The target is the bleomycin resistance protein from Pseudomonadota.

Target sequence: MNSVDQAKSMARKLRSALAKGDKDISHSEALELVANTLGYSDWNTASAKLEGAVSNAISFGKICPIIRIFDEAKAREFYCGFLGFEVAFEHRHEKQLPLYMGVERAGALLHLTEHHGDASPGSNVFLPTQKIRMFHKELSDKQYSFGRPDLEELPWGLQIQVHDPFGNRIRFCEQVS

Starting binder sequence: SAEDLFSRLAVKQGTILMLRHPEVTPRDIERLQRILLRLAKAGKLSEHNFARGARRFERENFN

Computed backbone of the complex, before any changes:
């Protein structure tokens, strides 16, 4: 992650928080204010200075879980139909060969694989979530055979745990603070 | 305006908090902004009072 992306992320978070308090500022206003706090006269100056830094340090992007599946149709029904993910990419050299597929929603990316060596079944994924009560209602309103997941209160937040058709689990969790 | 001053000072304190504590969540920022709004409604809409309020919030939650 570069410093420009970090500054943009801060601006978005601050703008969102102000909006919840009925204070509306534009995106460009938020960027200018963040730039001023960072010690720059304006956003154009801040972004140029932050962009020019080249790091030799190792950095990592987002983690993408690789999940073992055994059936394309059931995987599509569960991850896309039920959970509302969209296919980002898919690869199957020929119809009879194992599928490798990426699905994404709202900033989360999962890889689903029929390749026996890529992942073991029975995985569990913790997925930090916002607006989990809206997500719970969405899942509860759907009439799929996967059951109606409970919204659980835990010491660290609200959680929905789902079980896919292959023995894998996902814990969607919105932390309360 | 007073609303413009509030937004400027609130963004400043929220940015400082996020720079000093990368683990800060969006909900933490919302909590800070509610504290700052309370200060503003109490007639304490100033850089000094907002900084003091933000540092107190920081000590209580991240130190």
């Amino acid at each position: 992650m570069n410093s420009v992306d970090q500054a943009k992320s801060m601006a978005r978070k601050l703008r969102s928080a102000l909006a919840k308090g009925d204070k509306d500022i534009s995106h460009s206003e938020a960027l200018e204010l963040v730039a001023n706090t960072l010690g720059y006269s304006d956003w154009n100056t801040a972004s140029a200075k932050l962009e020019g830094a080249v790091s030799n340090a190792i950095s990592f992007g987002k983690i993408c879980p690789i999940i073992r599946i055994f059936d394309e149709a059931k995987a599509r029904e569960f991850y896309c139909g039920f959970l509302g993910f969209e296919v980002a990419f898919e690869h199957r050299h020929e119809k009879q060969l194992p599928l490798y597929m990426g699905v994404e929603r709202a900033g989360a990316l999962l890889h689903l694989t029929e390749h026996h060596g890529d992942a073991s079944p029975g995985s569990n994924v913790f997925l930090p979530t916002q607006k989990i009560r809206m997500f719970h209602k969405e899942l509860s309103d759907k009439q799929y055979s996967f059951g109606r997941p409970d919204l659980e209160e835990l010491p660290w937040g609200l959680q929905i745990q789902v079980h896919d058709p292959f023995g894998n689990r996902i814990r969607f969790c919105e932390q309360v603070s | 305006s007073a609303e413009d001053l509030f937004s400027r000072l609130a963004v400043k304190q929220g940015t400082i908090l996020m720079l000093r504590h990368p683990e800060v969540t969006p909900r933490d920022i919302e909590r800070l902004q509610r504290i700052l709004l309370r200060l503003a409604k109490a007639g304490k809409l100033s850089e000094h009072n907002f900084a003091r309020g933000a540092r107190r919030f920081e000590r209580e939650n991240f130190n």

Every structure and binding effect described here is a computational prediction, not a measurement.

Problem: Binder D28, in helix 2, has no steady contact with the target. What follows from changing D to W at position 28?

Solution: Predicted affinity decreases sharply, and the starting design stays. The variant cannot be placed reliably on the target, so no contacts explain the loss.

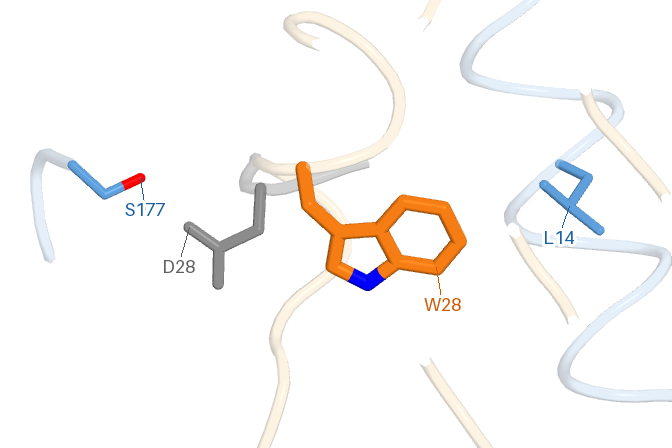
D to W at position 28, overlaid on the earlier pose, with the old side chain gray, the new one orange, and target L14 and S177 blue. These views use one predicted model apiece and draw its polar contacts as dashes; the text follows the consensus of the predictions, so the two can differ.

Problem: In binder helix 2, P26 rests against target K13, while I29 only grazes target K13, L14 and A17. How do P to E at position 26 and I to L at position 29 fare together?

Solution: The variant ranks far higher, and both changes carry forward. E26 keeps the K13 contact and hydrogen-bonds to target S16, and L29 settles against K13 and L14, although binder F6 leaves target L18. Leucine may fit the target helix more closely while glutamate adds a polar link, but their contributions cannot be separated.

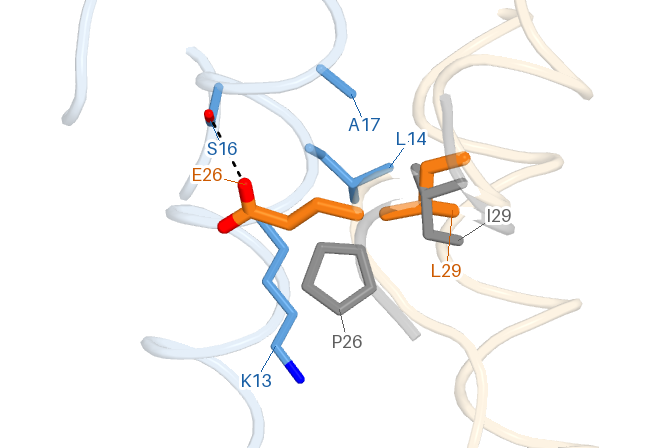
P to E at position 26 and I to L at position 29, with target K13, L14, S16 and A17.

Problem: M18, in binder helix 1, lies across target M10, K13 and L14. What does M to I at position 18 do?

Solution: It comes out far behind in the prediction. I18 touches M10 and L14 but misses K13. Isoleucine is shorter and branches next to the backbone, so it probably cannot follow this surface as flexible methionine does.

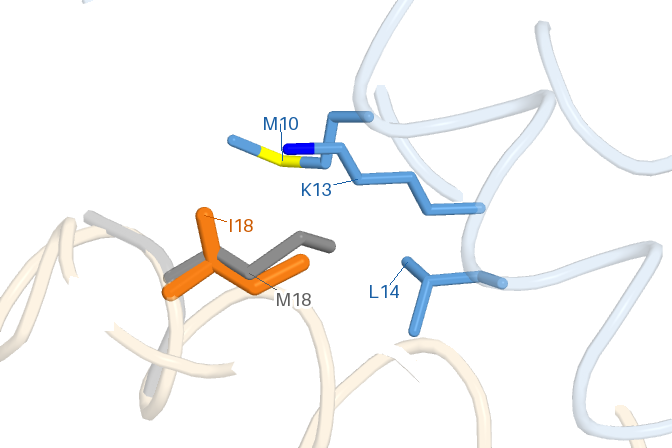
M to I at position 18, with target M10, K13 and L14.

Problem: K12, in binder helix 1, just brushes target T37. Where does K to Y at position 12 rank?

Solution: It ranks far lower than the best design so far. Y12 leans on T37, but binder M18 loses target K13, and binder Q33 loses its hydrogen bond to the backbone of target L18. Accommodating the ring may shift the rest of the interface.

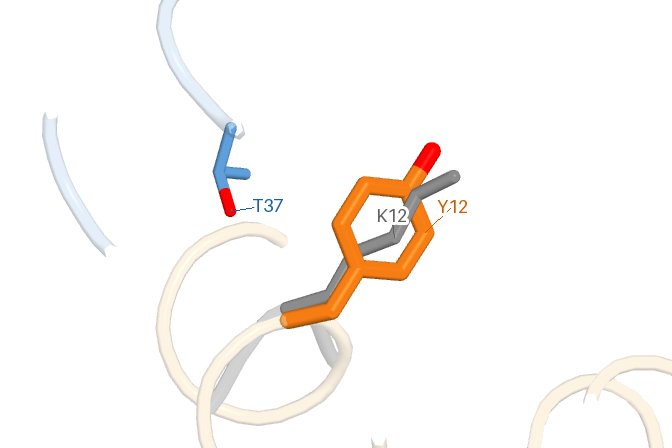
K to Y at position 12, beside target T37.

Problem: Q33, in binder helix 2, touches target A17 and L18 and hydrogen-bonds to the L18 backbone. What is the effect of Q to V at position 33?

Solution: Predicted affinity increases, and V33 joins E26 and L29 in the best design so far. Valine keeps both packing contacts without the hydrogen bond. Elsewhere, binder F6, V11 and L37 gain contacts with target L18, V34 and G21, respectively. A compact nonpolar side chain seems to suit this hydrophobic patch and let both helices settle closer.

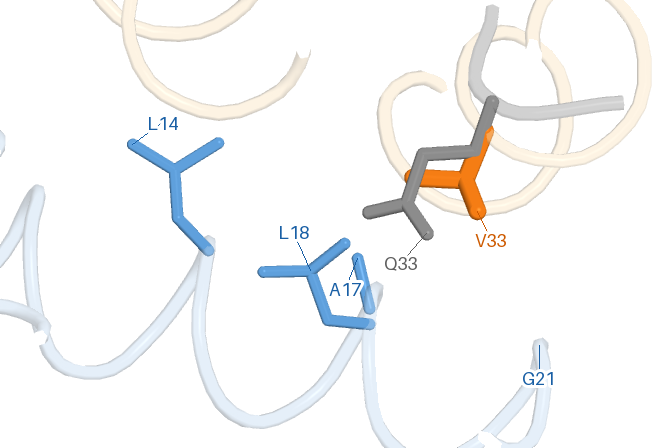
Q to V at position 33, with target L14, A17, L18 and G21.

Problem: Binder S7, in helix 1, skims target K23, I25 and L33, and binder L29 sits against target K13 and L14. What happens with S to H at position 7 and L to Y at position 29?

Solution: The pair is computed to be strongly unfavorable. H7 contacts K23 and I25 and hydrogen-bonds to the K23 backbone, while Y29 retains K13 and L14. However, binder V11 loses target L14 and binder T15 loses target M10. Either larger side chain could be lifting helix 1 away.

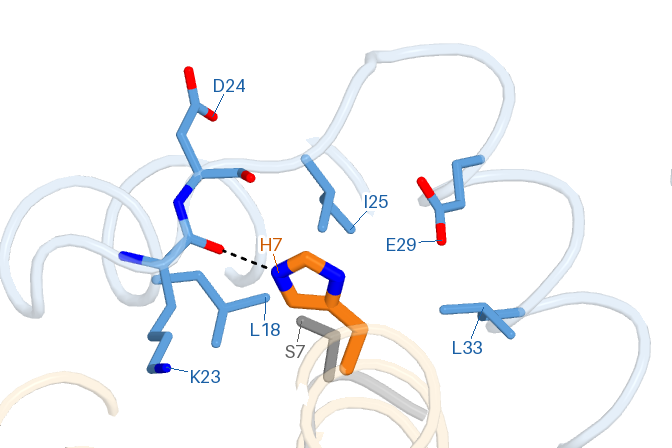
S to H at position 7, near target K23, I25 and L33.

Problem: Binder T15, in helix 1, contacts target M10 and T37, and binder V33 contacts target A17 and L18. How does a variant with T to Q at position 15 and V to Y at position 33 compare?

Solution: It falls far behind in the prediction. No dependable bound arrangement emerges, so the new contacts are unknown. Both changes enlarge small interface residues, which makes crowding plausible at either site.

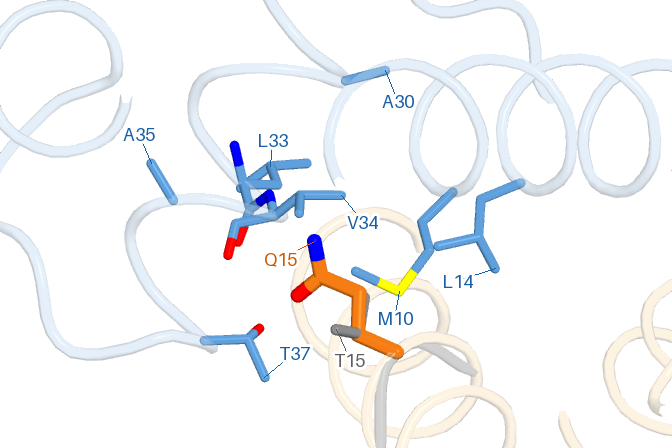
T to Q at position 15, overlaid on the earlier pose, near target M10, V34 and T37.

Problem: Binder M18 spans target M10, K13 and L14, while E30, in binder helix 2, meets target A17 and K20. What comes of M to W at position 18 with E to D at position 30?

Solution: Predicted affinity decreases greatly. W18 keeps M10 but otherwise turns to target N2 and Q6. D30 contacts K20 and forms a salt bridge with it, but misses A17. Target M10 gains binder L29 while losing binder T15 and L19. The bulky indole may disturb packing around M10, though the shorter acid could also contribute.

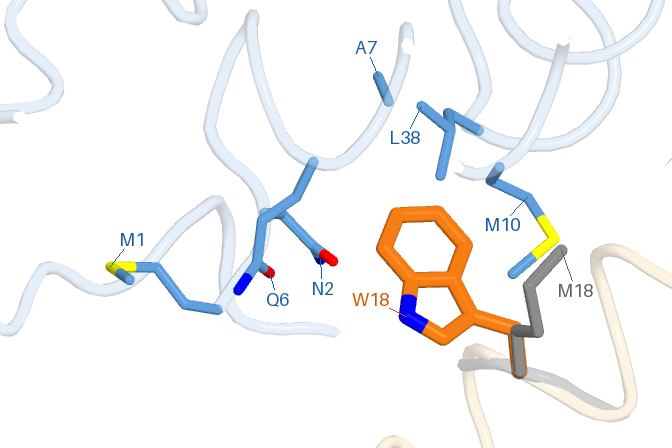
M to W at position 18, with the old binder overlaid on the new pose, near target N2, Q6 and M10.

Problem: With binder M18 still against target M10, K13 and L14, what does M to A at position 18 do?

Solution: The variant ranks lower. A18 reaches only M10, and binder V11 loses target L14. Lost hydrophobic packing is the likely cost. Alanine does less harm than isoleucine, suggesting that an ill-fitting shape here costs more than a gap.

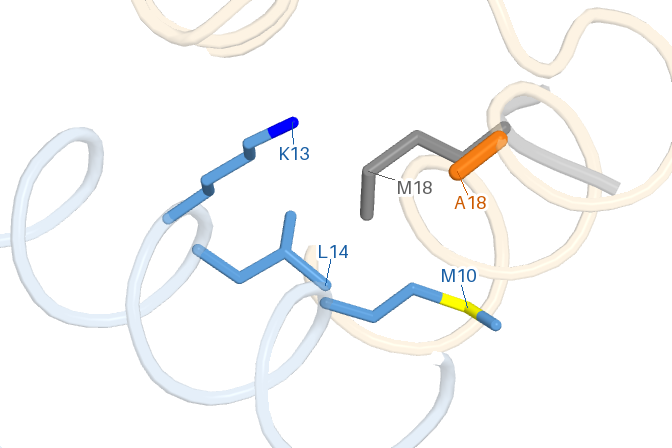
M to A at position 18, with target M10, K13 and L14.

Problem: Binder V11, in helix 1, nestles among target L14, L33 and V34, and binder E30 touches target A17 and K20. How do V to L at position 11 and E to D at position 30 fare?

Solution: Together they are computed to be highly unfavorable. L11 adds target L18 and A30, D30 again forms a salt bridge with K20 while missing A17, and binder V33 loses target L18. Leucine may intrude on a neighbor's packing, but both variants containing D30 fall far behind, so the cause remains open.

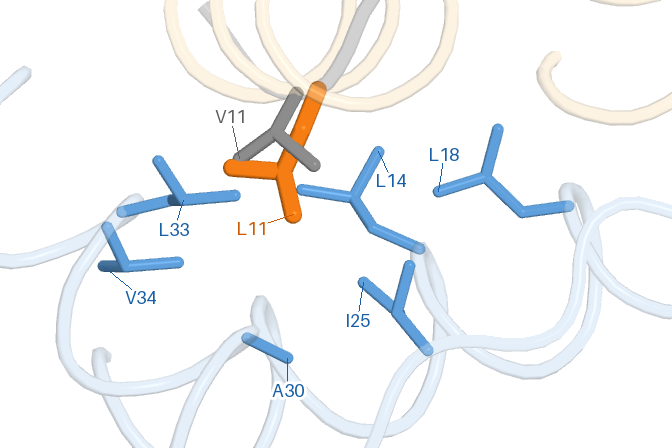
V to L at position 11, among target L14, L18, A30, L33 and V34.

Problem: V24, in a binder loop, makes only glancing contact with target K13. What follows from V to L at position 24?

Solution: Predicted affinity is about the same, and V24 stays. L24 finds no lasting partner, although binder E3 gains a salt bridge with target K23. This loop position probably lies too far out for a conservative change to matter.

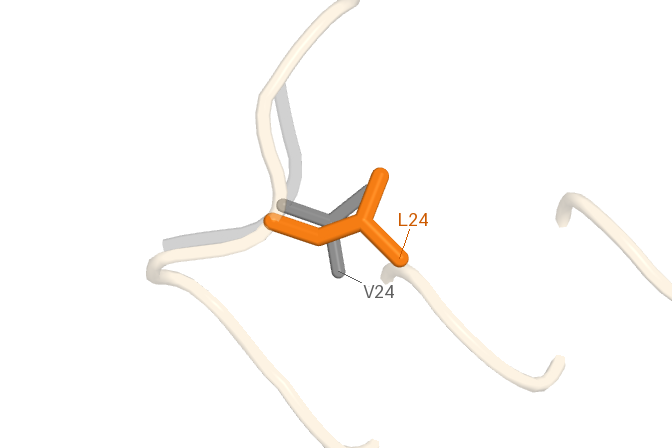
V to L at position 24, with no target residue close enough to draw.

Problem: Binder V33 rests on target A17 and L18. Where does V to W at position 33 rank?

Solution: It ranks much lower. W33 keeps both contacts, adds target L14 and hydrogen-bonds to the A17 backbone, while binder E26 gains A17 and a salt bridge with target K20. In helix 1, however, binder F6 loses target L18, and binder V11 loses target L14 and V34. The large ring appears to win contacts for helix 2 by wedging helix 1 away.

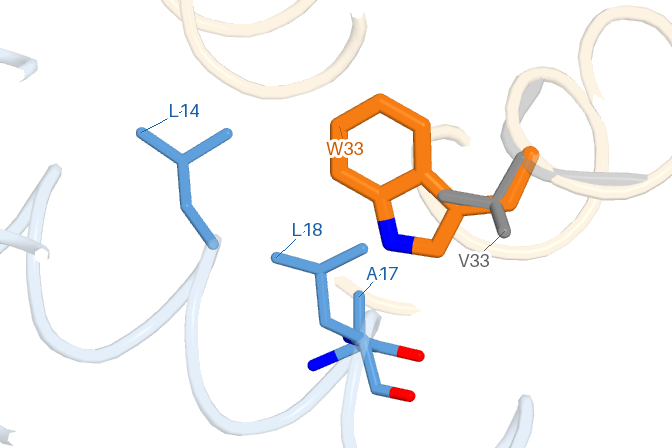
V to W at position 33, with the old binder overlaid on the new pose, near target L14, A17 and L18.

Problem: Binder M18 covers target M10, K13 and L14. What is the effect of M to V at position 18?

Solution: Predicted affinity decreases steeply. The variant's placement is too uncertain to assign contacts. Valine shares isoleucine's branch next to the backbone, supporting the inference that this shape fits poorly here.

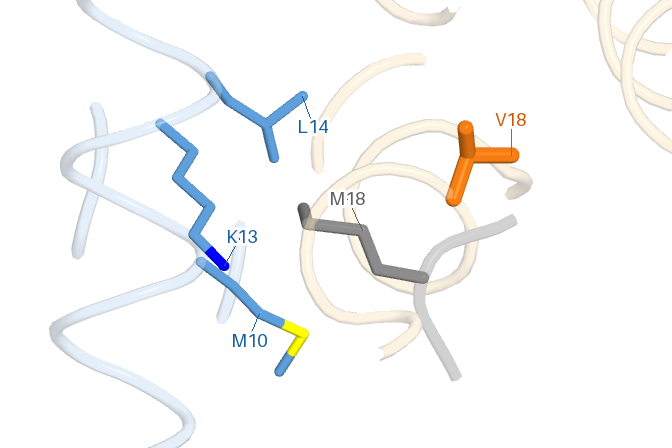
M to V at position 18, overlaid on the earlier pose, with target M10, K13 and L14.

Problem: In the best design so far, binder E26 touches target K13 and forms a salt bridge with target R12. What does E to T at position 26 do?

Solution: The variant comes out roughly level in the prediction, and E26 stays. T26 only brushes target K13, S16 and A17. The salt bridge apparently adds little, perhaps because water competes for exposed charges. This hints that L29 matters more in the earlier paired gain, without proving it.

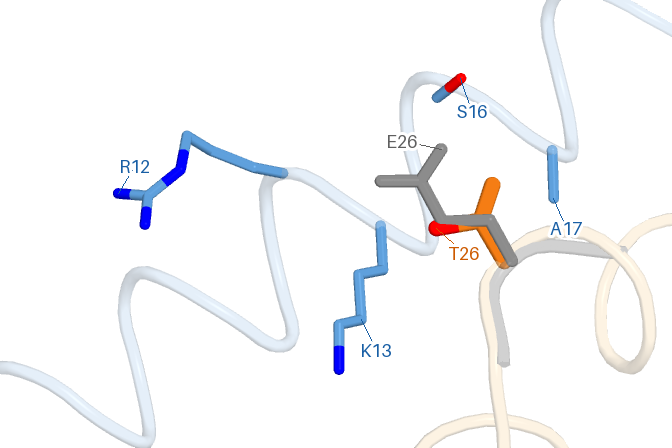
E to T at position 26, with target R12, K13, S16 and A17.

Problem: Binder L29 fits against target K13 and L14. How does L to W at position 29 compare?

Solution: The change is computed to be very unfavorable. W29 keeps L14 but trades K13 for target A17. Together with the variant containing Y29, this suggests that the space suits leucine better than a broad, rigid ring.

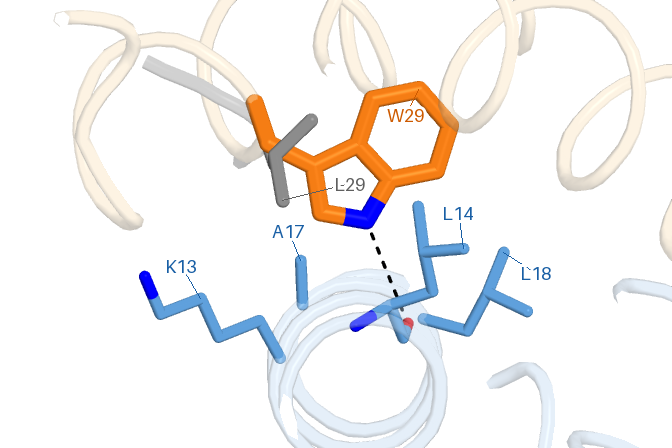
L to W at position 29, with target K13, L14, A17 and L18.

Problem: Binder V11 contacts target L14, L33 and V34, and binder M18 contacts target M10, K13 and L14. What happens with V to M at position 11 and M to F at position 18?

Solution: The pair comes out behind in the prediction. M11 adds target L18, I25 and A30 but gives up V34. F18 misses L14, and binder L19 loses target M10. The wider reach at position 11 apparently does not offset the disturbed packing, and either change may be responsible.

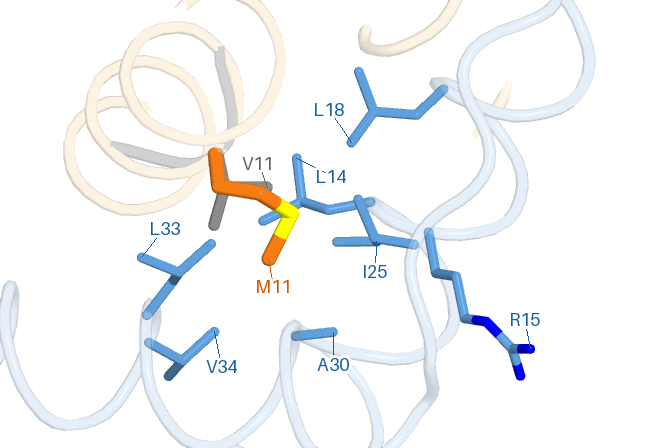
V to M at position 11, with the old binder overlaid on the new pose, among target L14, L18, I25, A30, L33 and V34.

Problem: Binder T15 meets target M10 and T37, beside binder M18 on target M10, K13 and L14. What comes of T to V at position 15 with M to Y at position 18?

Solution: Predicted affinity decreases. V15 keeps threonine's partners and adds target V34, while Y18 touches only target M1 and M10. Binder V11 loses target L14, and binder L19 loses target M10. Since valine resembles threonine in shape, the ring is the likelier cause, though neither change is tested alone.

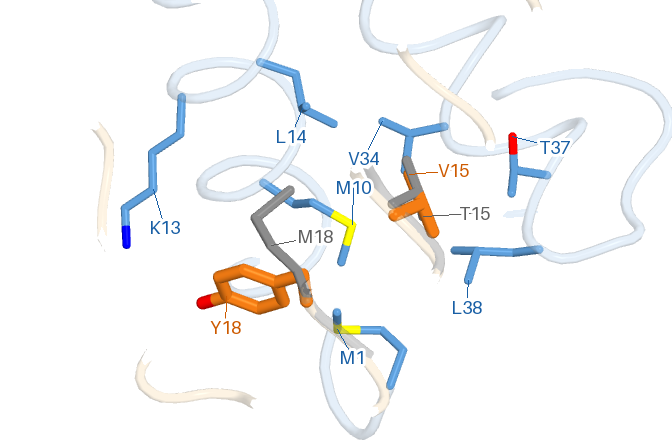
T to V at position 15 and M to Y at position 18, near target M1, M10, V34 and T37.

Problem: Binder V11 sits among target L14, L33 and V34, and binder V33 lies on target A17 and L18. How do V to M at position 11 and V to L at position 33 fare?

Solution: The variant ranks far lower. M11 again adds target L18, I25 and A30 while losing V34, and the new leucine keeps A17 and L18. Binder F6 loses target L18 and binder L37 loses target G21. All three contacts gained with V33 thus disappear, suggesting that extra length at one or both positions holds the helices off the target.

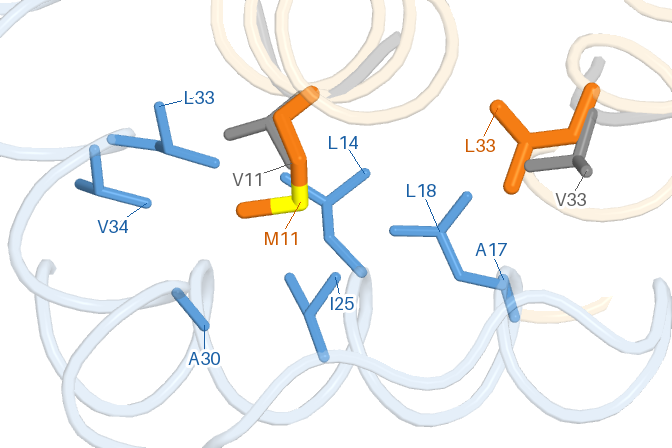
V to M at position 11 and V to L at position 33, near target L14, A17, L18, I25 and V34.

The best design overall carries P to E at position 26, I to L at position 29 and Q to V at position 33. It ranks far higher than the start, and its interface is predicted with confidence.

Final binder sequence: SAEDLFSRLAVKQGTILMLRHPEVTERDLERLVRILLRLAKAGKLSEHNFARGARRFERENFN

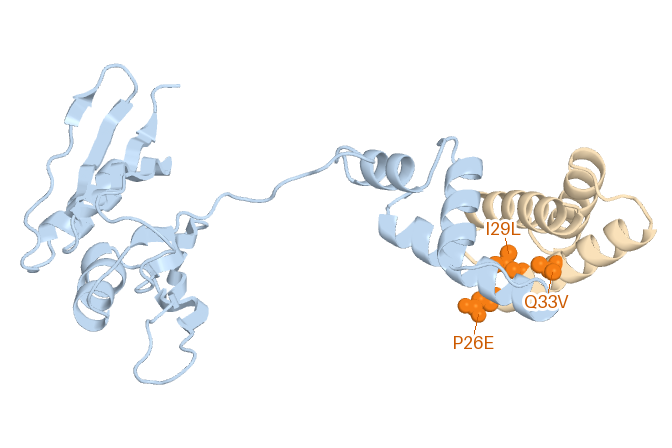
The whole final complex, with the target pale blue, the binder pale orange, and side chains that differ from the start as orange spheres.

The predictions favor two helices lying close against the nonpolar surface formed by target M10, L14, A17, L18, L33 and V34. On binder helix 1, they favor compact side chains at V11 and T15 and a flexible, unbranched methionine at position 18. Around these, binder F6 covers target L18 and K23, binder R8 meets target L33, and binder L19 meets target M10 and L38.

On binder helix 2, they favor a medium aliphatic residue, leucine, at position 29 and a small hydrophobic one, valine, at position 33, with L37 reaching target G21. Glutamate is the safer choice at position 30, although aspartate appears only in paired changes. Positions 24 and 26 tolerate leucine and threonine, respectively.

The predictions disfavor tryptophan at binder positions 28, 29 and 33, tyrosine at 12, and isoleucine, valine or, less severely, alanine at 18. Variants with rings at 18 or longer side chains at 11 also fall behind, always alongside a second change. Above all, they argue against bulk that gains a local contact at the expense of packing across the rest of the interface.